Interviewer: What is the target?

Designer: Bacterial glycerol-3-phosphate cytidylyltransferase, an enzyme that makes CDP-glycerol. The binder is a helical minibinder of 71 residues.

Interviewer: Here is the target sequence: MINTPLKEIRVGITFSAFDLLHAGHIKMLEDAKRQCDYLICGLQTDPTLDRPEKNKPVQTVVERYIQLKGCKYVDQIVPYATEQDLEDVLRSFKIDVRIVGDEYREKEFTGRQYCEEQGIQLYFNSRDHRFSSSGLRRIVAEKSEQ

And the starting design: DDEIRLFAKYILENMRIMFERADADSLKFAEKYYDRFKDYIRREAGEDEEDEMDKDFKEMDKILEEVKKKQ

The two are predicted to dock like this:
Amino acid sequence: MINTPLKEIRVGITFSAFDLLHAGHIKMLEDAKRQCDYLICGLQTDPTLDRPEKNKPVQTVVERYIQLKGCKYVDQIVPYATEQDLEDVLRSFKIDVRIVGDEYREKEFTGRQYCEEQGIQLYFNSRDHRFSSSGLRRIVAEKSEQ
Amino acid sequence: DDEIRLFAKYILENMRIMFERADADSLKFAEKYYDRFKDYIRREAGEDEEDEMDKDFKEMDKILEEVKKKQ
Repeated sequence: MINTPLKEIRVGITFSAFDLLHAGHIKMLEDAKRQCDYLICGLQTDPTLDRPEKNKPVQTVVERYIQLKGCKYVDQIVPYATEQDLEDVLRSFKIDVRIVGDEYREKEFTGRQYCEEQGIQLYFNSRDHRFSSSGLRRIVAEKSEQ
Repeated sequence: DDEIRLFAKYILENMRIMFERADADSLKFAEKYYDRFKDYIRREAGEDEEDEMDKDFKEMDKILEEVKKKQ
């Protein structure tokens, strides 16, 4: 048997609530998958555990998981509830690239320093502002009032 | 109820991969994360599903112990 070495895969990771999965999420995940061979999505279970002022997601974590699992760009899903969970998830995998929204390029965010210290590439992807969960919620509310 | 247990089962399959691929340093953090995940699921599920979830967690605990022995 010919002993052909396996190619080292590039592992990417991105974190979001993925609530009301829409075209904007899919475009972001497509771009994220272009940066790696294997894309891990951190699925935020309950943002209010760390930030009580935040709105709870409209969909249950199970609904968001099923929708995200159906996306062809997503290879693995890992839930996280708190910023400590996010930190531990980053350390639990050998990560090559972390995909973050472009609005964070000049901001601090959980795990930024760790990524920089470890040589994990930070890839800042553009968001298409035409597609948002808040925009969808507003349109639905307006149509229901008719 | 059944939705949160179904979610836990899906995630545990993914965690198996994480444990089996982890080196010794990564495994420390993976175990901490797993312990908090178990606490989260127990809080969401309630008492009626305790026995079935404990079975699922015991299966994963065994995998974790086997991986730790290989380190």

What is the site like?

Designer: One target helix presents V61, V62 and Y65, beside a strand running from Q76 to Y80. Another presents D85, D88, V89, R91 and S92. The binder lays its first two helices across them. All structures here are computed, and so is every verdict on whether binding rises, falls or holds. Each variant is built on and compared with the best design so far, the reference.

Interviewer: Take Y40L. In the binder's second helix, Y40 rests against the target's T45.

Designer: Predicted affinity is far lower, and the binder cannot be placed reliably. Leucine probably lacks the reach and flat face to cover this spot.

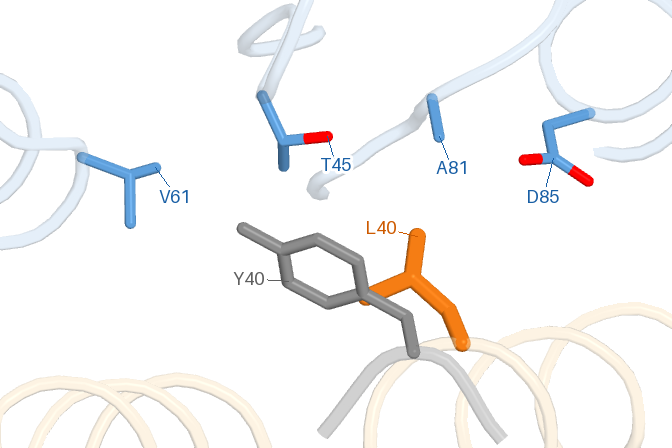
Y40L near target T45, V61 and A81, with the old side chain gray, the new one orange and target residues blue. Dashes in these pictures mark polar contacts in a single prediction; only those that persist from model to model count as bonds in the text.

Interviewer: And F7A? In the first helix, F7 sits among target V61, V62, Y65 and P79.

Designer: It underperforms badly in silico, with no trustworthy binding mode. Trimming the ring to a methyl likely leaves this hydrophobic patch unfilled.

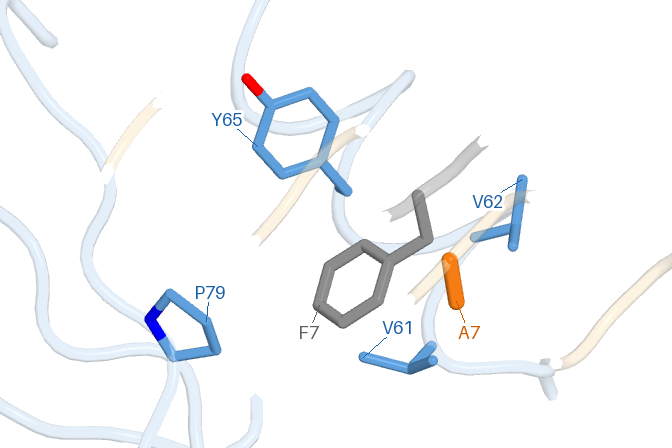
F7A with target V61, V62, Y65 and P79.

Interviewer: What about S26H, R36N and F37L together? S26 touches target S92 and hydrogen-bonds to R91's backbone, R36 forms salt bridges with D85 and D88, and F37 lies on P79.

Designer: Predicted affinity is about unchanged, so the starting design stays the reference. H26 meets S92, F93 and K94, while N36 and L37 only graze their old partners. Gains may be offsetting losses.

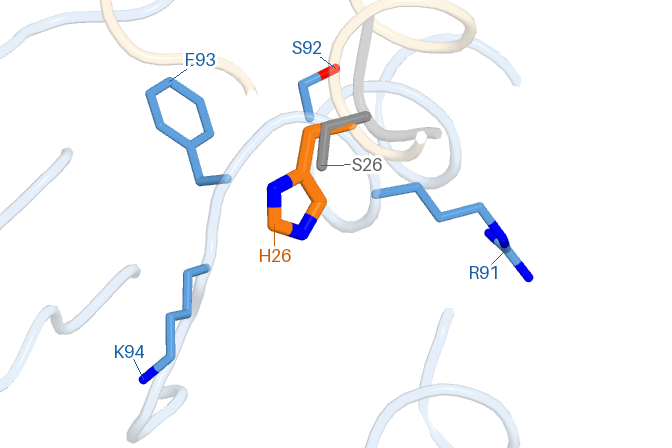
S26H with target R91, S92, F93 and K94.

Interviewer: F29Y changes a ring that leans on target D88 and R91.

Designer: The variant performs about the same in silico and isn't kept. Y29 holds those contacts, and its hydroxyl seems to add nothing.

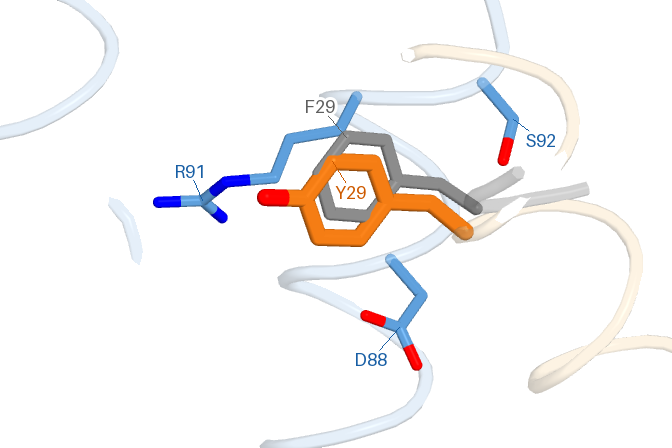
F29Y beside target D88, R91 and S92.

Interviewer: How do I4Q, Y10L and M18I fare? I4 brushes target V62, Y10 contacts Y65, and M18 contacts S92 and F93.

Designer: Predicted affinity is lower. Q4 makes no lasting contact, L10 stays on Y65, and I18 trades S92 for V78. The binder's N14 also leaves Q76. No single edit can be blamed.

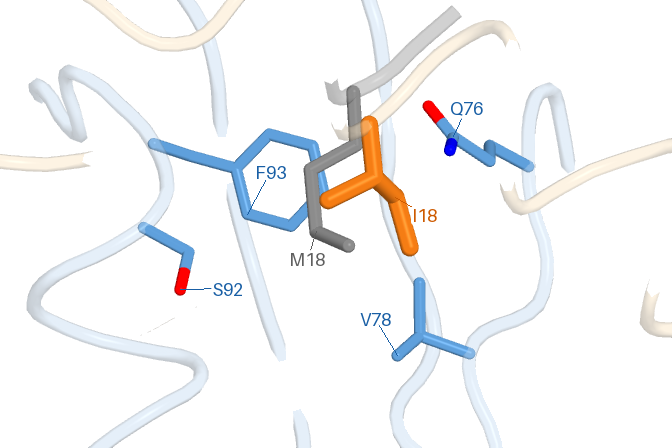
M18I among target Q76, V78, S92 and F93.

Interviewer: Consider S26F with Y33E. S26 sits by target R91 and S92. Y33 touches V78, P79, D85 and V89, and hydrogen-bonds to P79's backbone.

Designer: The pair underperforms by a wide margin in silico, and its placement is uncertain. A carboxylate between hydrophobic residues and D85 is plausibly costly, though F26 could also be crowding the target.

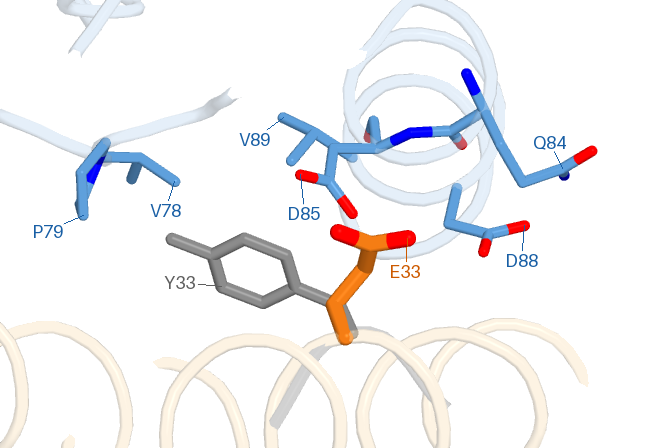
Y33E, laid onto the earlier design's pose, with target V78, P79, D85 and V89.

Interviewer: Then N14A, R42L and Q71L? Only N14 touches the target, at Q76.

Designer: This variant has lower predicted affinity. A14 still meets Q76, adding a hydrogen bond through its own backbone, and both leucines stay clear of the target. The binder's S26 loses its bond to R91, but the contacts leave the cause unclear.

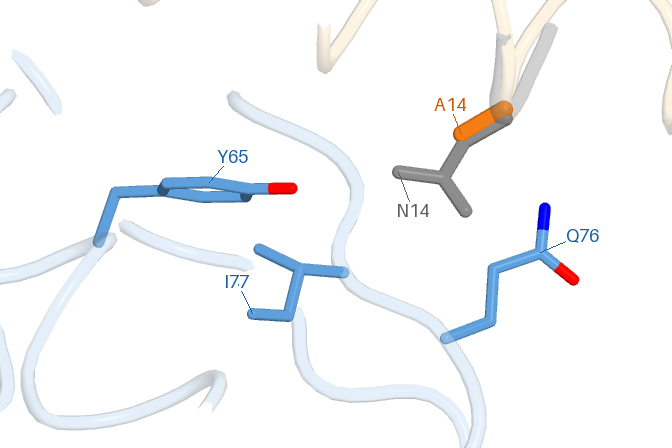
N14A near target Y65, Q76 and I77.

Interviewer: What happens with E3K and F7I? E3 contacts target V62, and F7 covers the patch from V61 to P79.

Designer: They underperform in silico. K3 hardly reaches V62, and I7 keeps V62 and Y65 but loses V61 and P79. Isoleucine may be too short to span the patch, although the charge reversal could contribute.

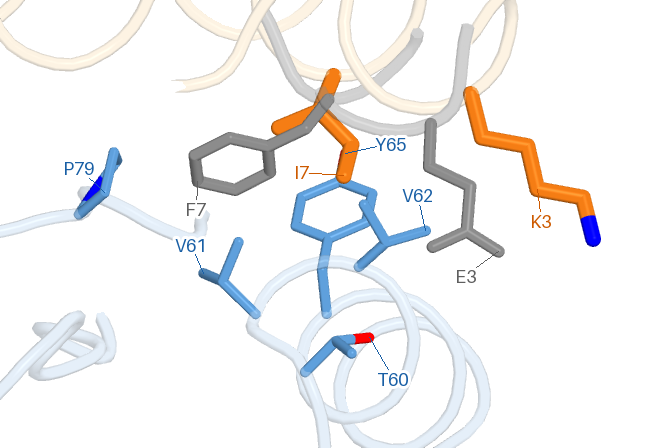
F7I and E3K with target T60, V61, V62, Y65 and P79.

Interviewer: Now I4Y, N14Y and M18N. I4 skims target V62, N14 meets Q76, and M18 lies against S92 and F93.

Designer: Predicted affinity comes out lower. Y4 settles on V62, Y14 stays on Q76, and N18 keeps F93 while hydrogen-bonding to S92's backbone. The binder's I11 loses Y65. Perhaps a polar residue suits F93 poorly, but these contacts don't settle it.

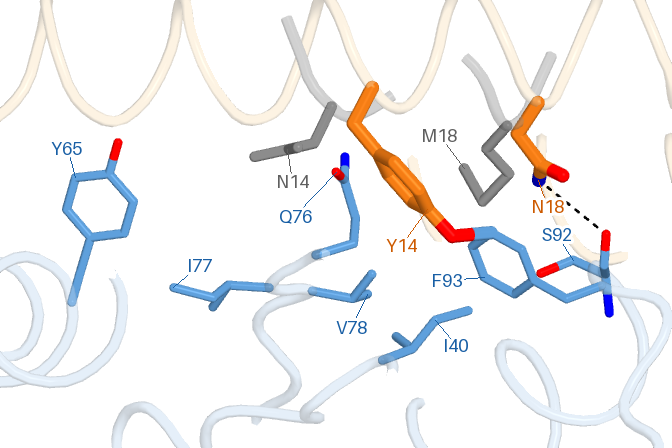
N14Y and M18N with target Q76, V78, S92 and F93.

Interviewer: And R36N alone, replacing the arginine paired with target D85 and D88?

Designer: It underperforms in silico. N36 hydrogen-bonds to D85, and the binder's K32 takes up a salt bridge with D88. A short, neutral amide apparently cannot match arginine here, which suggests that the other edits compensated when R36N appeared with S26H and F37L.

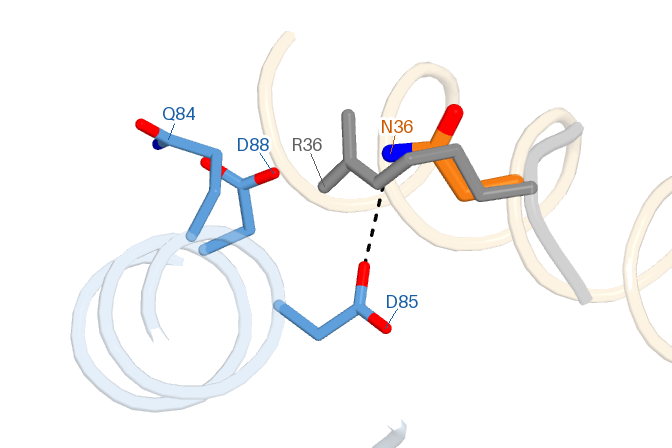
R36N with target Q84, D85 and D88.

Interviewer: F7L with R36A changes the ring on the target's V61 patch and that same arginine.

Designer: Together they give lower predicted affinity. L7 retains only V61, and A36 scarcely meets D85. K32 again pairs with D88, but the binder loses contacts with Y65, Q76 and S92. Both edits probably cost something.

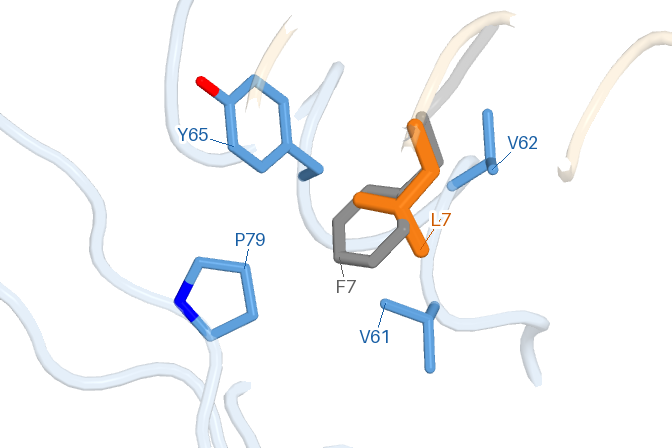
F7L with target V61, V62, Y65 and P79.

Interviewer: What does F29R do, in place of the ring against target D88 and R91?

Designer: Predicted affinity is much lower, and no dependable pose emerges. Arginine might pair with D88, but it would also put a positive charge beside R91 and remove a ring this spot seems to favor.

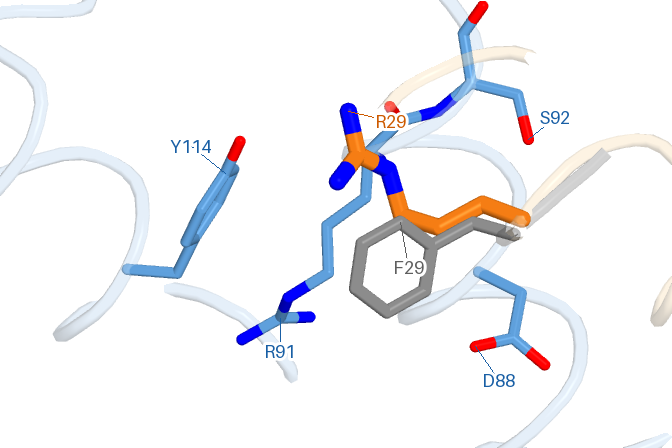
F29R, laid onto the earlier design's pose, near target D88, R91 and S92.

Interviewer: Take F7L, N14S and R36H. F7 covers the target's V61 patch, N14 touches Q76, and R36 bridges D85 and D88.

Designer: The variant underperforms heavily in silico. L7 contacts V61 and V62 but loses Y65 and P79. S14 hydrogen-bonds to I77's backbone and H36 to D85, while K32 pairs with D88. Those bonds seemingly cannot replace the ring and the arginine.

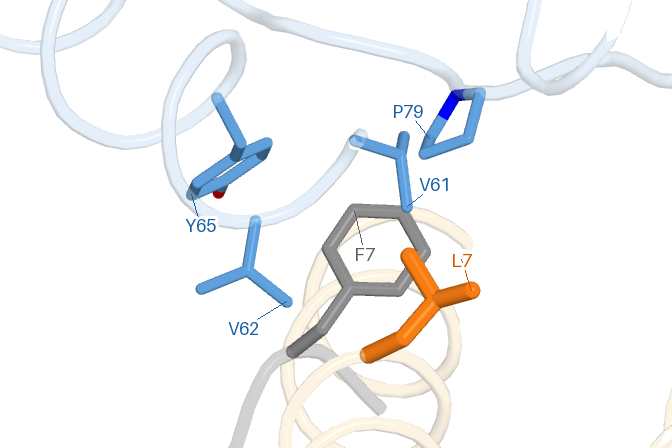
F7L against target V61, V62, Y65 and P79.

Interviewer: How about I11V with F29H? I11 touches target Y65 and P79, and F29 lies against D88 and R91.

Designer: Predicted affinity is higher, and this becomes the reference. H29 keeps both contacts and adds a hydrogen bond to D88. V11 retains only P79, while the binder's Y10 now touches I77 and bonds to its backbone. Histidine may suit these charged neighbors as a polar ring, but the edits share the credit.

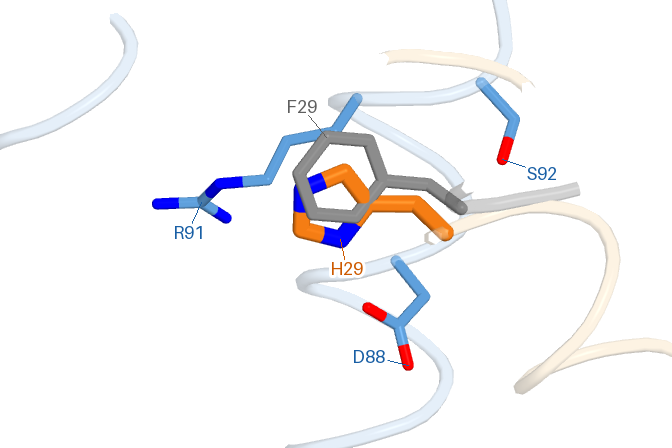
F29H with target D88, R91 and S92.

Interviewer: On that reference, what of Y33F and R36E? Y33 lies between target P79 and V89, bonded to P79's backbone, and R36 pairs with D85 and D88.

Designer: Far lower predicted affinity, with no reliable placement. Glutamate would likely repel the aspartates, and phenylalanine has no hydroxyl for the backbone bond. Either could contribute.

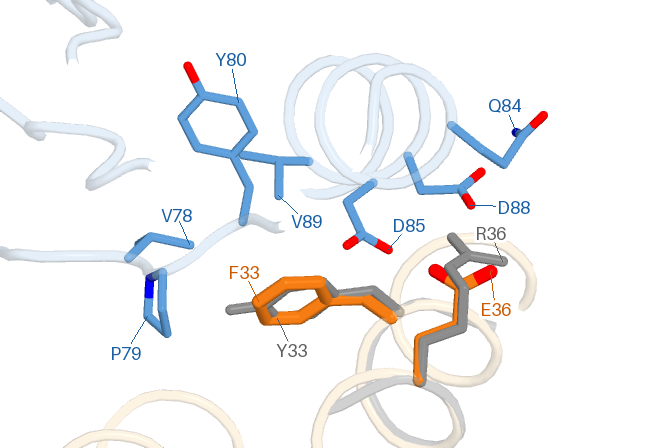
Y33F and R36E, laid onto the earlier design's pose, with target P79, D85, D88 and V89.

Interviewer: And Y33H alone, replacing that tyrosine among target V78, P79, D85 and V89?

Designer: It outperforms the reference in silico and is carried forward. H33 hydrogen-bonds to D85 and touches V89, giving up V78 and P79. Elsewhere, the binder's K32 meets D88 and Y40 meets V61. A smaller ring that can donate a hydrogen bond may let the helix seat better.

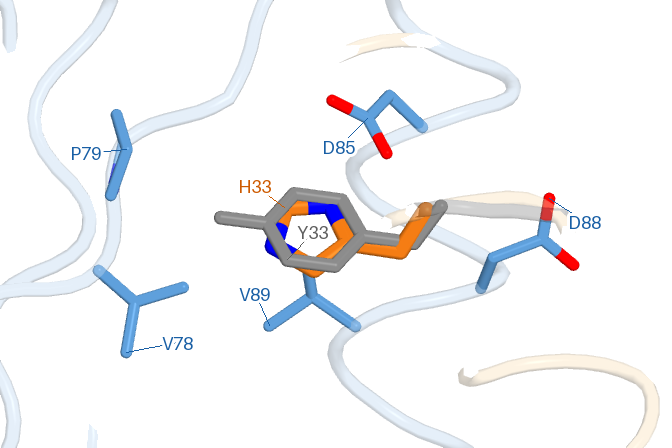
Y33H with target V78, P79, D85 and V89.

Interviewer: E50K lies in the third helix, where E50 has no regular target partner.

Designer: Predicted affinity stays about level, and the edit is left behind. K50 finds no partner either, so it is probably too distant to matter.

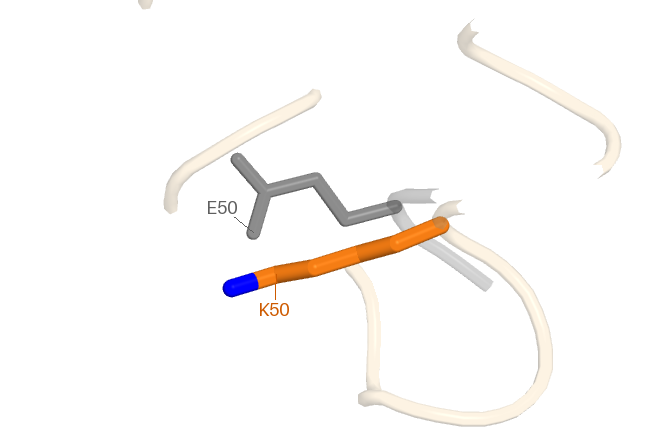
E50K, with no target residue close enough to draw.

Interviewer: What about N14A, I17S and F37M? N14 contacts target Q76, I17 has no stable contact, and F37 rests on P79.

Designer: The variant outperforms in silico and becomes the reference. The pose shifts: A14 touches V78, S17 hydrogen-bonds to Q76, and M37 spans P79 and Y80. The binder's E3 gains a bond to T60, while F7 leaves Y65 and Y10 loses its bond to I77. Smaller side chains may let the first helix resettle along the strand. N14A also appeared in a variant that underperformed, so any benefit likely depends on its partners.

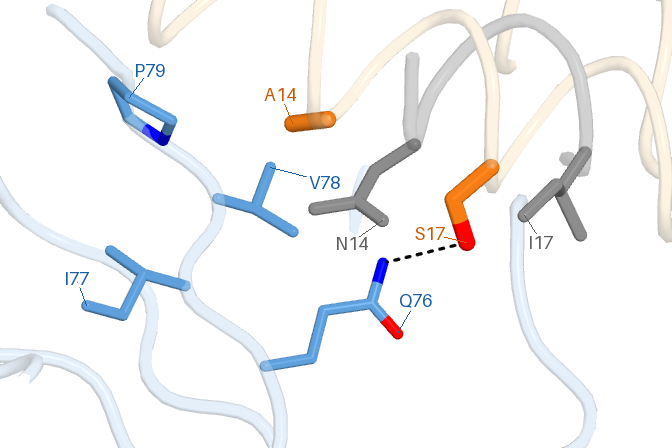
N14A and I17S with target Q76, I77, V78 and P79.

Interviewer: Which design is best overall?

Designer: That one, carrying I11V, N14A, I17S, F29H, Y33H and F37M. Its predicted affinity is far higher than the starting design's, and its interface is modelled with confidence.

Its sequence is: DDEIRLFAKYVLEAMRSMFERADADSLKHAEKHYDRMKDYIRREAGEDEEDEMDKDFKEMDKILEEVKKKQ

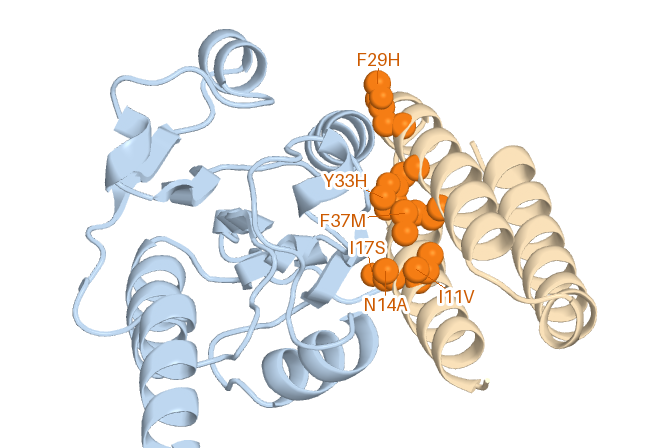
The final complex, with the target pale blue, the binder pale orange and side chains that differ from the start as orange spheres.

Interviewer: So what does this target want from a binder?

Designer: The predictions favor aromatic anchors: F7 against the target's T45, V61 and P79, and Y40 against T45 and A81. Facing the target's acidic helix, they favor R36 bridging D85 and D88, with polar rings nearby. H29 bonds to D88, and H33 touches D85 and V89 while bonding, in the final pose, to P79's backbone.

Along the target's strand, they favor small V11, A14 and S17 with a flexible M37, though these were only tried in combinations. The binder's Y10 covers V62 and Y65, and M18 covers V78 and F93.

They argue against smaller aliphatic residues at binder positions 7 and 40, arginine at 29, and giving up the positive charge at 36. Glutamate at 33 or 36, near the target's aspartates, also looks best avoided, though neither was tried alone.